# A nanobody interface on a LysR-family regulator

A lysine on a helix near the target's N terminus was the most distinctive feature of this site, lying within reach of both CDR2 and CDR3 of the starting nanobody. The target was a LysR-family helix-turn-helix regulatory protein from Thermoactinomycetaceae, possibly represented here by a single domain. All structures and binding outcomes described here were computed, with no measurements behind them.

Target sequence: MEIYQLRYFLTIVKCKNFTKAAKQLHITQPALSKQMKCLEEEMRQKLLLRTRKGVQLTPEGKLLKKHAETILMEVEKVNQYIKKESV

Starting nanobody (VHH, 121 residues): QVQLQESGGGLVQAGGSLRLSCTYSGQNLFNSTIGWFRQAPGKERETVATIDLLVGVTQYADAVKGRFTISRDNAKDTVYLEMNSLKPEDTAVYYCASWRDNYDEPPKYNWGQGTQVTVSS

Folding the sequences together gives this model.
Amino acid sequence: MEIYQLRYFLTIVKCKNFTKAAKQLHITQPALSKQMKCLEEEMRQKLLLRTRKGVQLTPEGKLLKKHAETILMEVEKVNQYIKKESV
Amino acid sequence: QVQLQESGGGLVQAGGSLRLSCTYSGQNLFNSTIGWFRQAPGKERETVATIDLLVGVTQYADAVKGRFTISRDNAKDTVYLEMNSLKPEDTAVYYCASWRDNYDEPPKYNWGQGTQVTVSS
């Protein structure tokens, strides 16, 4: 499980749309979809459901969203602390 | 407590540009969304633009797409709204707000004081 996969996952969740998320990430929609399939295979769980109303989270997807937000918050805190200290 | 302060409002001629700033402070802001809203006299408050502070997703109301840009400066804890090609219809009090994106619950907004933007013909 890679940090960039968590960023991709959360971007899809916030956009509620694979195509919009891919544009925001500056990658193709097939590349984004492939990375989410890789993440789901590693987790051995479905995380995202594509519906006519957009993207929905499975129960496992909701759990991942909560933890991914915490993980990315800690990454941002580390980046801010280190950048301030290196001035 | 999250604190929000808007600045940069004023009077501008139609076709002109203005940049609003929203400076925020408080704990645990990395997992927040910041948005600009506006309210004209006698109308409901409406969303203008939002930015997610964690992954940087932006969204815009249709009425402002291509004219307004929302951005952030994490070093200054500030979100900007760059407003170009302003129209008299953009005249309103502009509010900055923050909230957390809860999947199953409606958002709980923290509001700033508002800043007046007036666009003259």
């Amino acid at each position: 499980m890679e940090i960039y996969q968590l960023r991709y996952f959360l971007t899809i969740v916030k956009c509620k749309n694979f195509t919009k998320a891919a544009k925001q990430l500056h990658i193709t929609q097939p590349a984004l979809s492939k990375q989410m399939k890789c993440l789901e295979e590693e987790m051995r769980q479905k995380l995202l459901l594509r519906t006519r109303k957009g993207v929905q989270l499975t129960p496992e997807g909701k759990l991942l969203k909560k933890h991914a937000e915490t993980i990315l918050m800690e990454v941002e805190k580390v980046n801010q602390y280190i950048k301030k200290e290196s001035v | 407590q999250v604190q929000l302060q808007e600045s940069g409002g004023g009077l501008v001629q139609a076709g002109g540009s203005l940049r609003l700033s929203c400076t925020y402070s408080g704990q645990n802001l990395f997992n927040s969304t910041i948005g600009w809203f506006r309210q004209a006299p006698g109308k409901e408050r409406e969303t203008v633009a939002t930015i997610d502070l964690l992954v940087g997703v932006t969204q815009y109301a249709d009425a402002v797409k291509g004219r307004f840009t929302i951005s952030r400066d994490n070093a200054k804890d500030t979100v900007y709204l760059e407003m170009n090609s302003l129209k008299p219809e953009d005249t309103a009090v502009y509010y900055c707000a923050s909230w957390r994106d809860n999947y199953d619950e409606p958002p709980k907004y923290n509001w700033g004081q508002g800043t007046q933007v007036t666009v003259s013909s």

Residues were numbered sequentially along each chain, without an antibody numbering scheme. In the starting model, binder F30, N31 and L54 rested on the helical stretch from target E69 to Q80. Much of CDR2 lay against target L10, T11, K14 and C15, with binder D52 forming a salt bridge to K14. In CDR3, D101 also paired with that lysine, D104 paired with target K62, and Y103 lay against target L57, K62 and K65.

## The surroundings of target K14

Round 1 made the CDR1 changes F30→Y and T33→D, and the variant outperformed the starting design in silico. Y30 kept the ring's contacts with target M73, E76, K77 and Q80 and added a hydrogen bond to Q80. Whereas T33 had no consistent partner, D33 formed a salt bridge with target K14, although binder V55 lost contact with that lysine. Either new polar interaction could have contributed, and both changes were carried forward as the current lead.

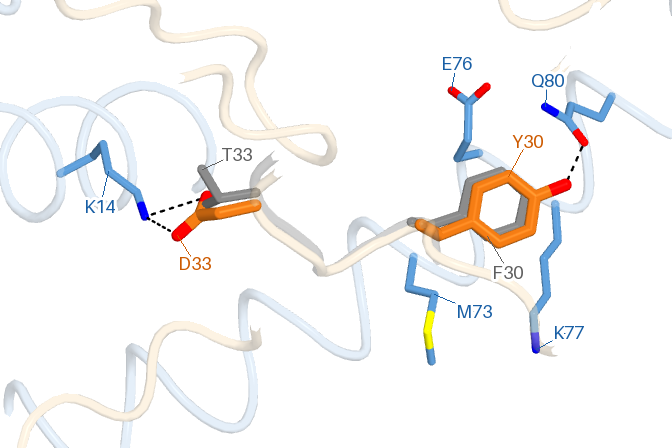
F30→Y and T33→D beside target K14, M73, E76, K77 and Q80, with old side chains in gray, new ones in orange and target residues in blue. In every panel, a dashed line is a polar contact in that particular model; a bond that most other predictions lack is treated as absent in the text.

In round 2, S32→L in CDR1 and D52→A in CDR2 brought a predicted gain and entered the current lead. Position 32 made no lasting target contact before or after. A52 still lay against target K14 but gave up the salt bridge. With binder D33 and D101 already serving that lysine, another carboxylate may have been redundant or electrostatically crowded, though an indirect effect of L32 could not be excluded.

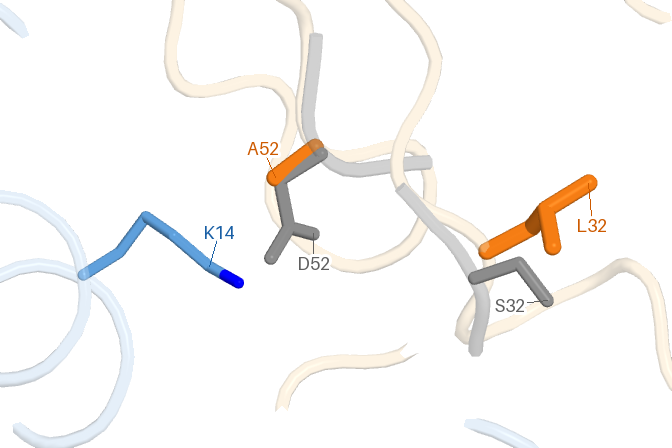
D52→A and S32→L, shown with target K14.

## The CDR2 contact patch and the CDR3 tyrosine

Round 3 combined L54→F in CDR2 with Y103→H in CDR3 and scored far below the current lead. L54 had fitted against target E69, L72 and M73, while Y103 had hydrogen-bonded to the backbone of target L57 alongside its packing contacts. The variant could not be placed reliably. Phenylalanine may have been too bulky, or histidine too short and polar, but neither possibility could be checked.

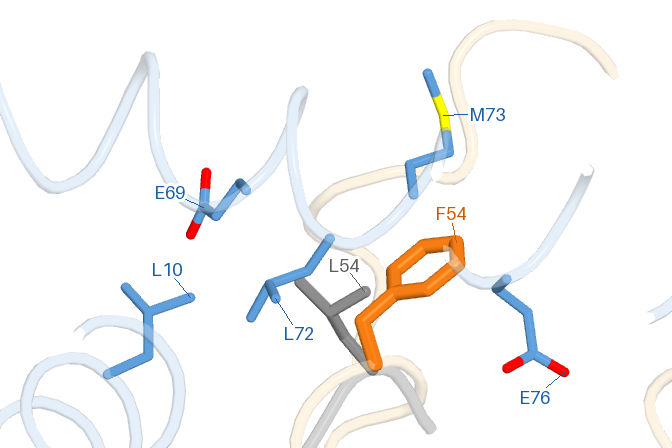
L54→F among target L10, E69, L72, M73 and E76.

With V55→N and T58→S, both in CDR2, predicted affinity fell sharply in round 4. V55 had touched target L10, and the backbone of T58 had hydrogen-bonded to target Q24. No trustworthy arrangement of the new complex emerged. Because serine could in principle keep a backbone bond, the polar amide introduced beside a leucine was the more plausible cause.

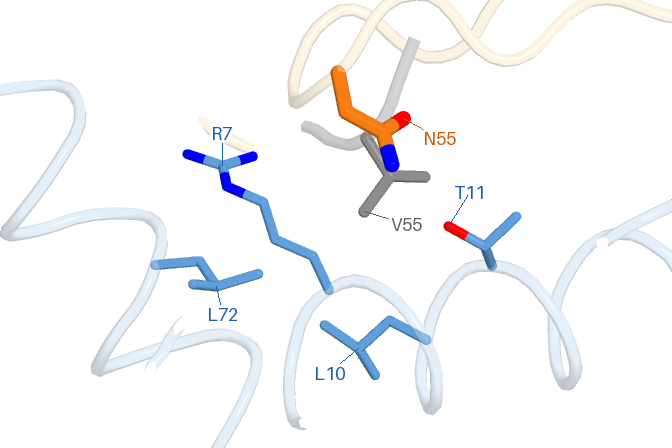
V55→N, with the variant overlaid on the earlier design's pose, near target R7, L10, T11 and L72.

Round 5 introduced V55→I and Y103→R, a pair that underperformed in silico. I55 kept target L10 and also reached K14. R103 lost the tyrosine's hold on target L57 and brought a positive charge close to target K62. The salt bridge from binder D104 to K62 disappeared too, as did the backbone hydrogen bond from binder D101 to target K65, suggesting a disturbance across CDR3.

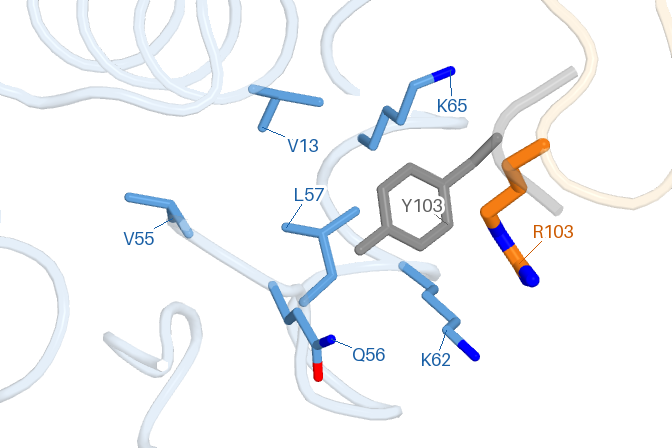
Y103→R with target V13, Q56, L57, K62 and K65.

The changes of round 6, V57→I in CDR2 and Y103→F in CDR3, produced a large predicted loss. V57 had covered target T11, K14 and C15, whereas I57 met T11 and Q24. F103, lacking the hydroxyl, made no hydrogen bond to target L57 and lay against V13, K16, Q56 and L57, away from K62 and K65. Binder N31 also lost target M73. With contacts altered in every loop, the loss could not be assigned to one change.

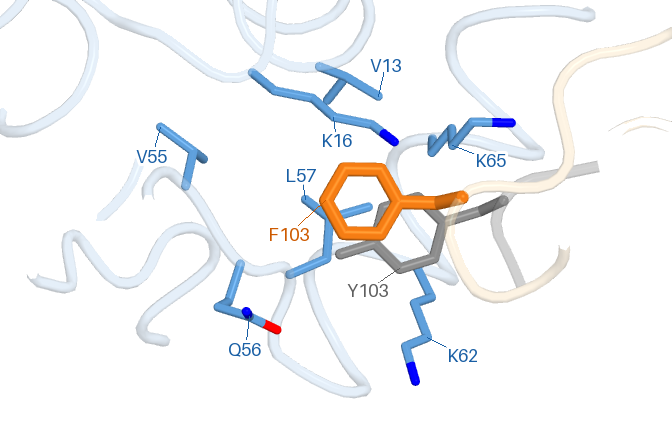
Y103→F with target V13, K16, Q56, L57, K62 and K65.

Round 7 paired V55→I with R100→I in CDR3, and predicted affinity rose, making this variant the current lead. I55 rested on target L10 just as valine had, position 100 had no persistent target contact in either form, and binder D104 gained packing against target K62. These small differences did not clearly explain the result. A larger hydrophobic side chain at 55, or less positive charge near a lysine-rich surface, might have helped.

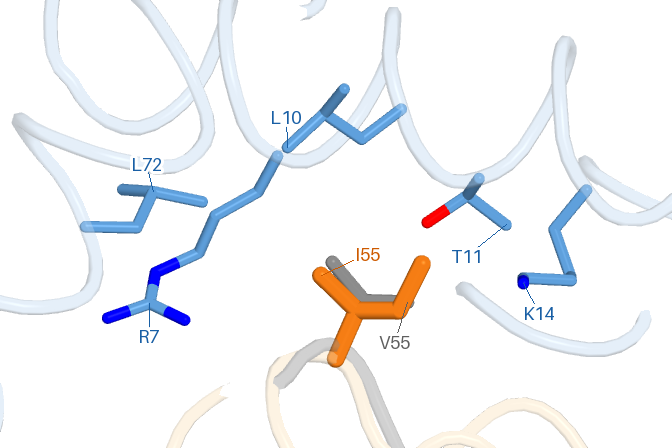
V55→I beside target R7, L10, T11, K14 and L72.

## CDR1 and its neighbouring loops

In round 8, N31→M in CDR1 together with Y103→F scored below the current lead. M31 touched target E69 and M73, as N31 did in that lead. Y103 had contacted target V13, L57, K62 and K65, but phenylalanine again exchanged K62 and K65 for K16 and Q56 and lost the hydrogen bond to L57. This repeated shift suggested that the hydroxyl helped to position the ring.

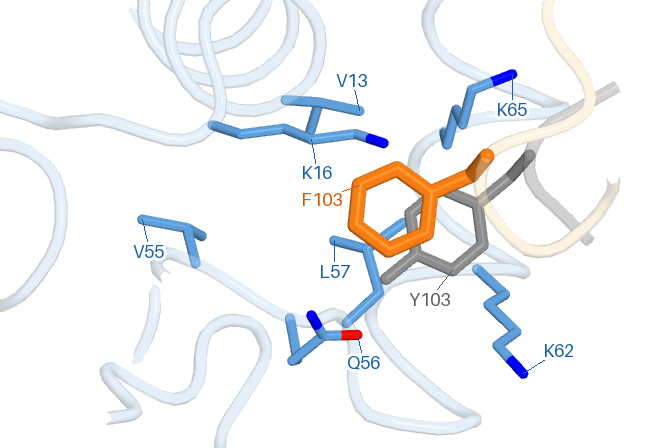
Y103→F amid target V13, K16, Q56, L57, K62 and K65.

Round 9 tested Y30→D and A52→Y, which together were predicted to be harmless, leaving the design about level with the current lead. D30 only grazed the helix on which the tyrosine had packed and hydrogen-bonded to target Q80. Meanwhile, Y52 kept contact with target K14 and added a hydrogen bond to E69, and binder I55 gained target T11. A loss in CDR1 may have been offset in CDR2. Neither change was retained.

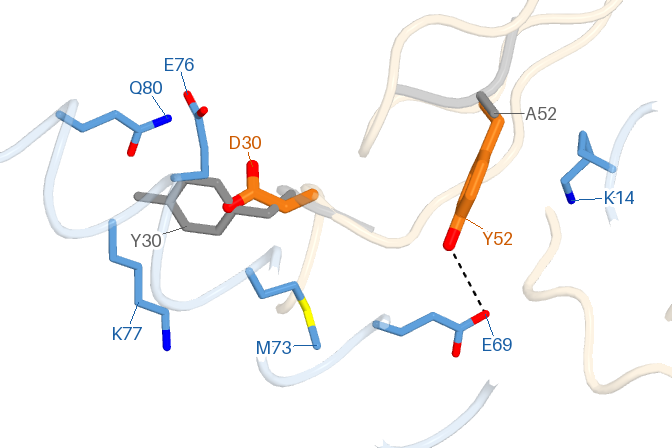
Y30→D and A52→Y with target K14, E69, M73, E76, K77 and Q80.

N31→I and Y103→R, the changes of round 10, were predicted to be very harmful. I31 lost target E69 and scarcely reached M73, while R103 replaced the tyrosine's interactions with a glancing contact at target K65. Binder Y30 lost its hydrogen bond to target Q80, and binder D104 no longer packed against target K62. Arginine again seemed poorly suited to a position between lysines, although the branched isoleucine may also have unsettled CDR1.

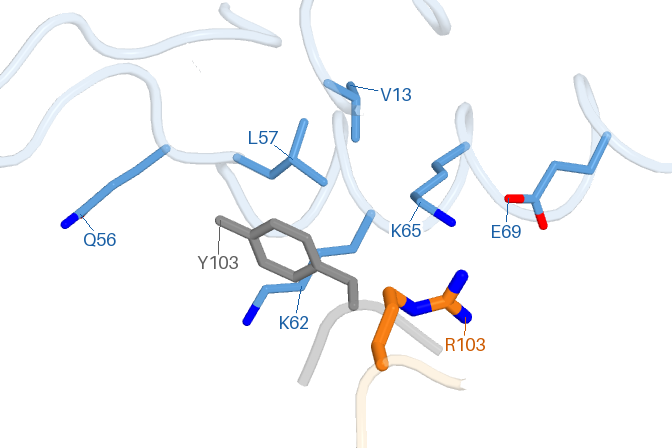
Y103→R near target V13, Q56, L57, K62, K65 and E69.

Round 11 combined the reversion D33→T with P106→E in CDR3, and predicted affinity fell. The salt bridge to target K14 gave way to a marginal threonine contact. Binder A52 also lost that lysine, and binder Y103 lost target V13. Position 106 had no stable partner in either design. The result was consistent with a useful charge at 33, but replacing a proline could also have loosened CDR3.

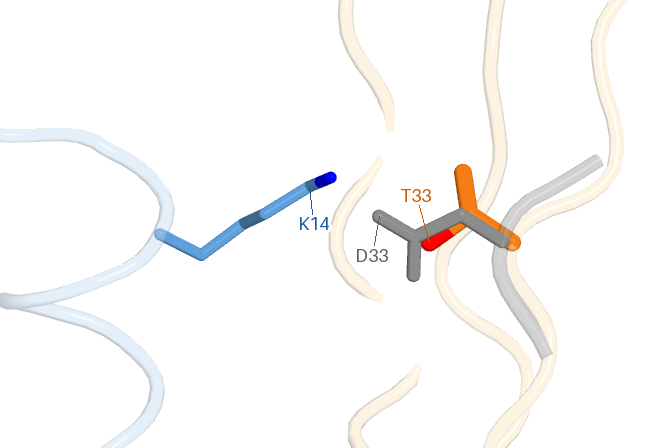
D33→T beside target K14.

## The hydrophobic contacts and the lysine partners

In round 12, the variant carrying L54→N and D104→L underperformed heavily in silico. It gave up both the leucine that had lain against target E69, L72 and M73 and the carboxylate paired with target K62. Its placement was too uncertain for contacts to be read, but each change plausibly created a mismatch, with an amide facing a largely nonpolar patch and a hydrocarbon facing a charge.

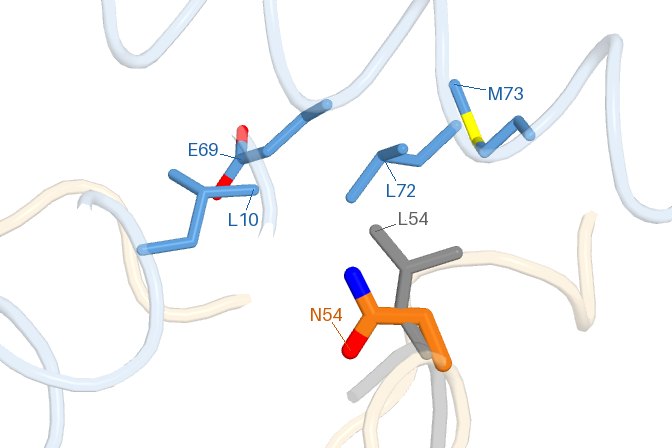
L54→N, with the variant superimposed on the earlier design's pose, beside target L10, E69, L72 and M73.

Round 13 made the changes L54→P and D101→Y, resulting in a large predicted loss. D101 had tied CDR3 to the target through a salt bridge with K14 and a backbone hydrogen bond to K65. Tyrosine could not supply that charge, and proline may have distorted CDR2 while removing the leucine's packing. Without a dependable model of the complex, both explanations remained inferences.

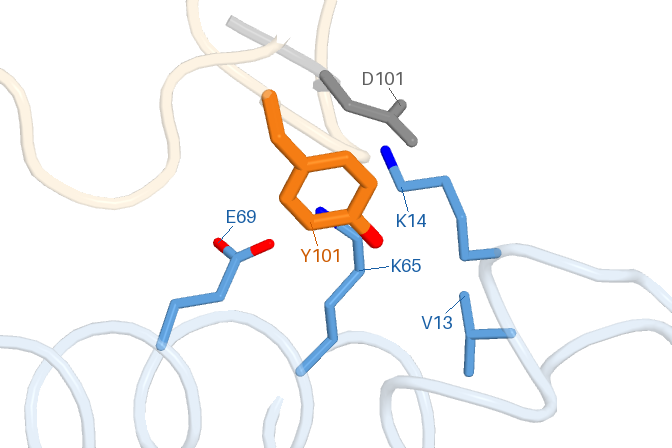
D101→Y, with the variant placed on the earlier design's pose, near target V13, K14, K65 and E69.

After D101→Q and Y103→D in round 14, the design scored far below the current lead. Neutral Q101 only brushed target K14. D103 formed a salt bridge with target K65, but the ring's packing and the hydrogen bond to L57 were gone. Binder D104 disengaged from target K62 and binder A52 from K14, although binder I55 now reached K14. The new charge pair apparently could not replace what had been removed.

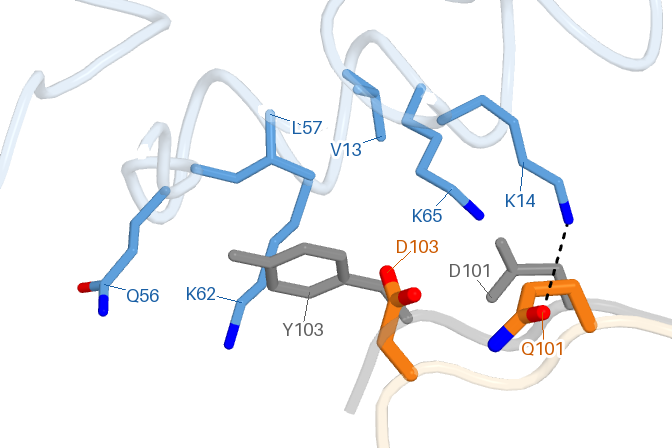
Y103→D and D101→Q with target V13, K14, Q56, L57, K62 and K65.

Round 15 joined D33→T to V57→D, and predicted affinity dropped steeply. In the current lead, D33 had paired with target K14, and V57 had rested against target T11, K14 and Q24. The variant found no convincing position on the target. Moving the carboxylate from 33 to 57 was thus no equivalent exchange, perhaps because a charge in the valine's close-packed position would have to shed water at considerable cost.

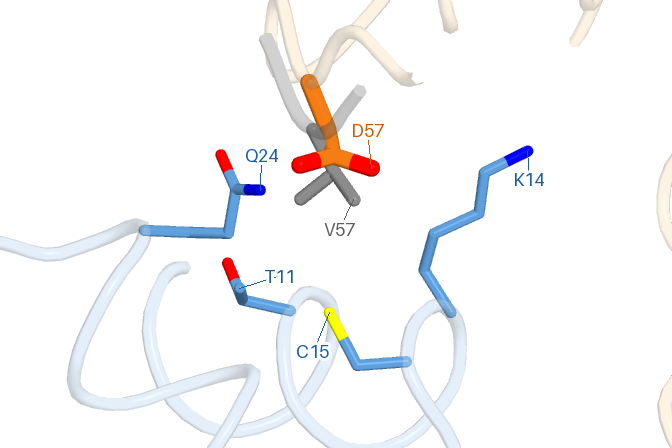
V57→D among target T11, K14, C15 and Q24.

The CDR2 changes L54→Y and T58→Q gave a predicted loss in round 16. Y54 kept target M73 but left E69 and L72 for E76, and Q58 made only faint contact with target Q24, losing the backbone hydrogen bond. Binder Y30 gained target L10, E69 and L72 while releasing K77 and Q80. The larger ring at 54 may not have fitted the leucine's place, rearranging CDR1 as well.

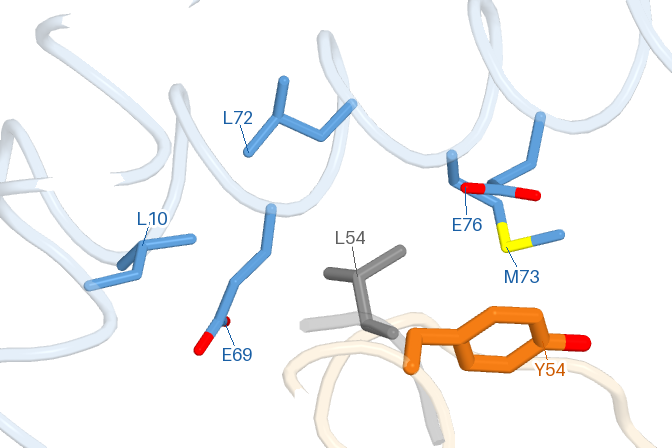
L54→Y beside target L10, E69, L72, M73 and E76.

Round 17 combined I55→V with Y103→D and was predicted to be harmful. V55 preserved the contact with target L10, whereas D103 lost the tyrosine's interactions and hardly met target K65. Binder D101 lost its backbone hydrogen bond to K65, and binder D104 its packing against target K62. The contacts pointed mainly to the missing tyrosine, though the smaller side chain at 55 may have contributed.

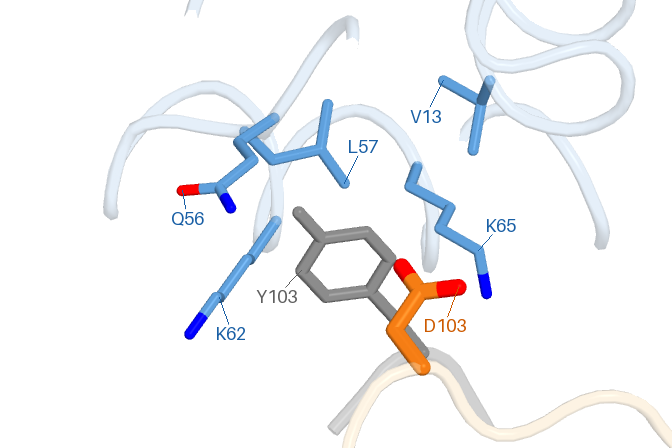
Y103→D with target V13, Q56, L57, K62 and K65.

## The interface as a whole

The best design overall was that of round 7, which carried F30→Y, S32→L, T33→D, D52→A, V55→I and R100→I. It far outperformed the starting nanobody in silico, and its interface was modelled with confidence.

Final sequence: QVQLQESGGGLVQAGGSLRLSCTYSGQNLYNLDIGWFRQAPGKERETVATIALLIGVTQYADAVKGRFTISRDNAKDTVYLEMNSLKPEDTAVYYCASWIDNYDEPPKYNWGQGTQVTVSS

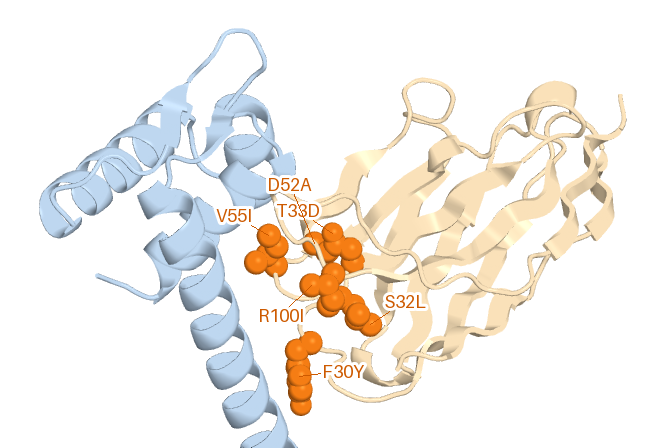
The whole final complex, with the target in pale blue, the binder in pale orange and side chains that differ from the start as orange spheres.

The predictions favored acidic side chains at binder positions 33 and 101 for target K14, and at 104 for target K62. Binder position 52 needed no charge, accommodating alanine and, in one pairing, tyrosine. CDR2 fared best with aliphatic contacts: leucine at 54 against target L72 and M73, isoleucine or valine at 55 against target L10, and valine at 57 against target T11 and K14. Hydrogen bonds from the backbone of binder T58 to target Q24, and from binder Q59 to the backbone of target K14, completed that loop's contribution. Tyrosine supplied both packing and a hydrogen bond at binder positions 30 and 103, with stronger support at 103, where every variant that replaced it scored lower.

The predictions disfavored designs with polar residues at binder positions 54, 55 or 57, an aromatic residue or proline at 54, arginine at 103, or no carboxylate at 33, 101 or 104. Because all changes came in pairs, these preferences were inferred from combinations and were not established for any residue alone.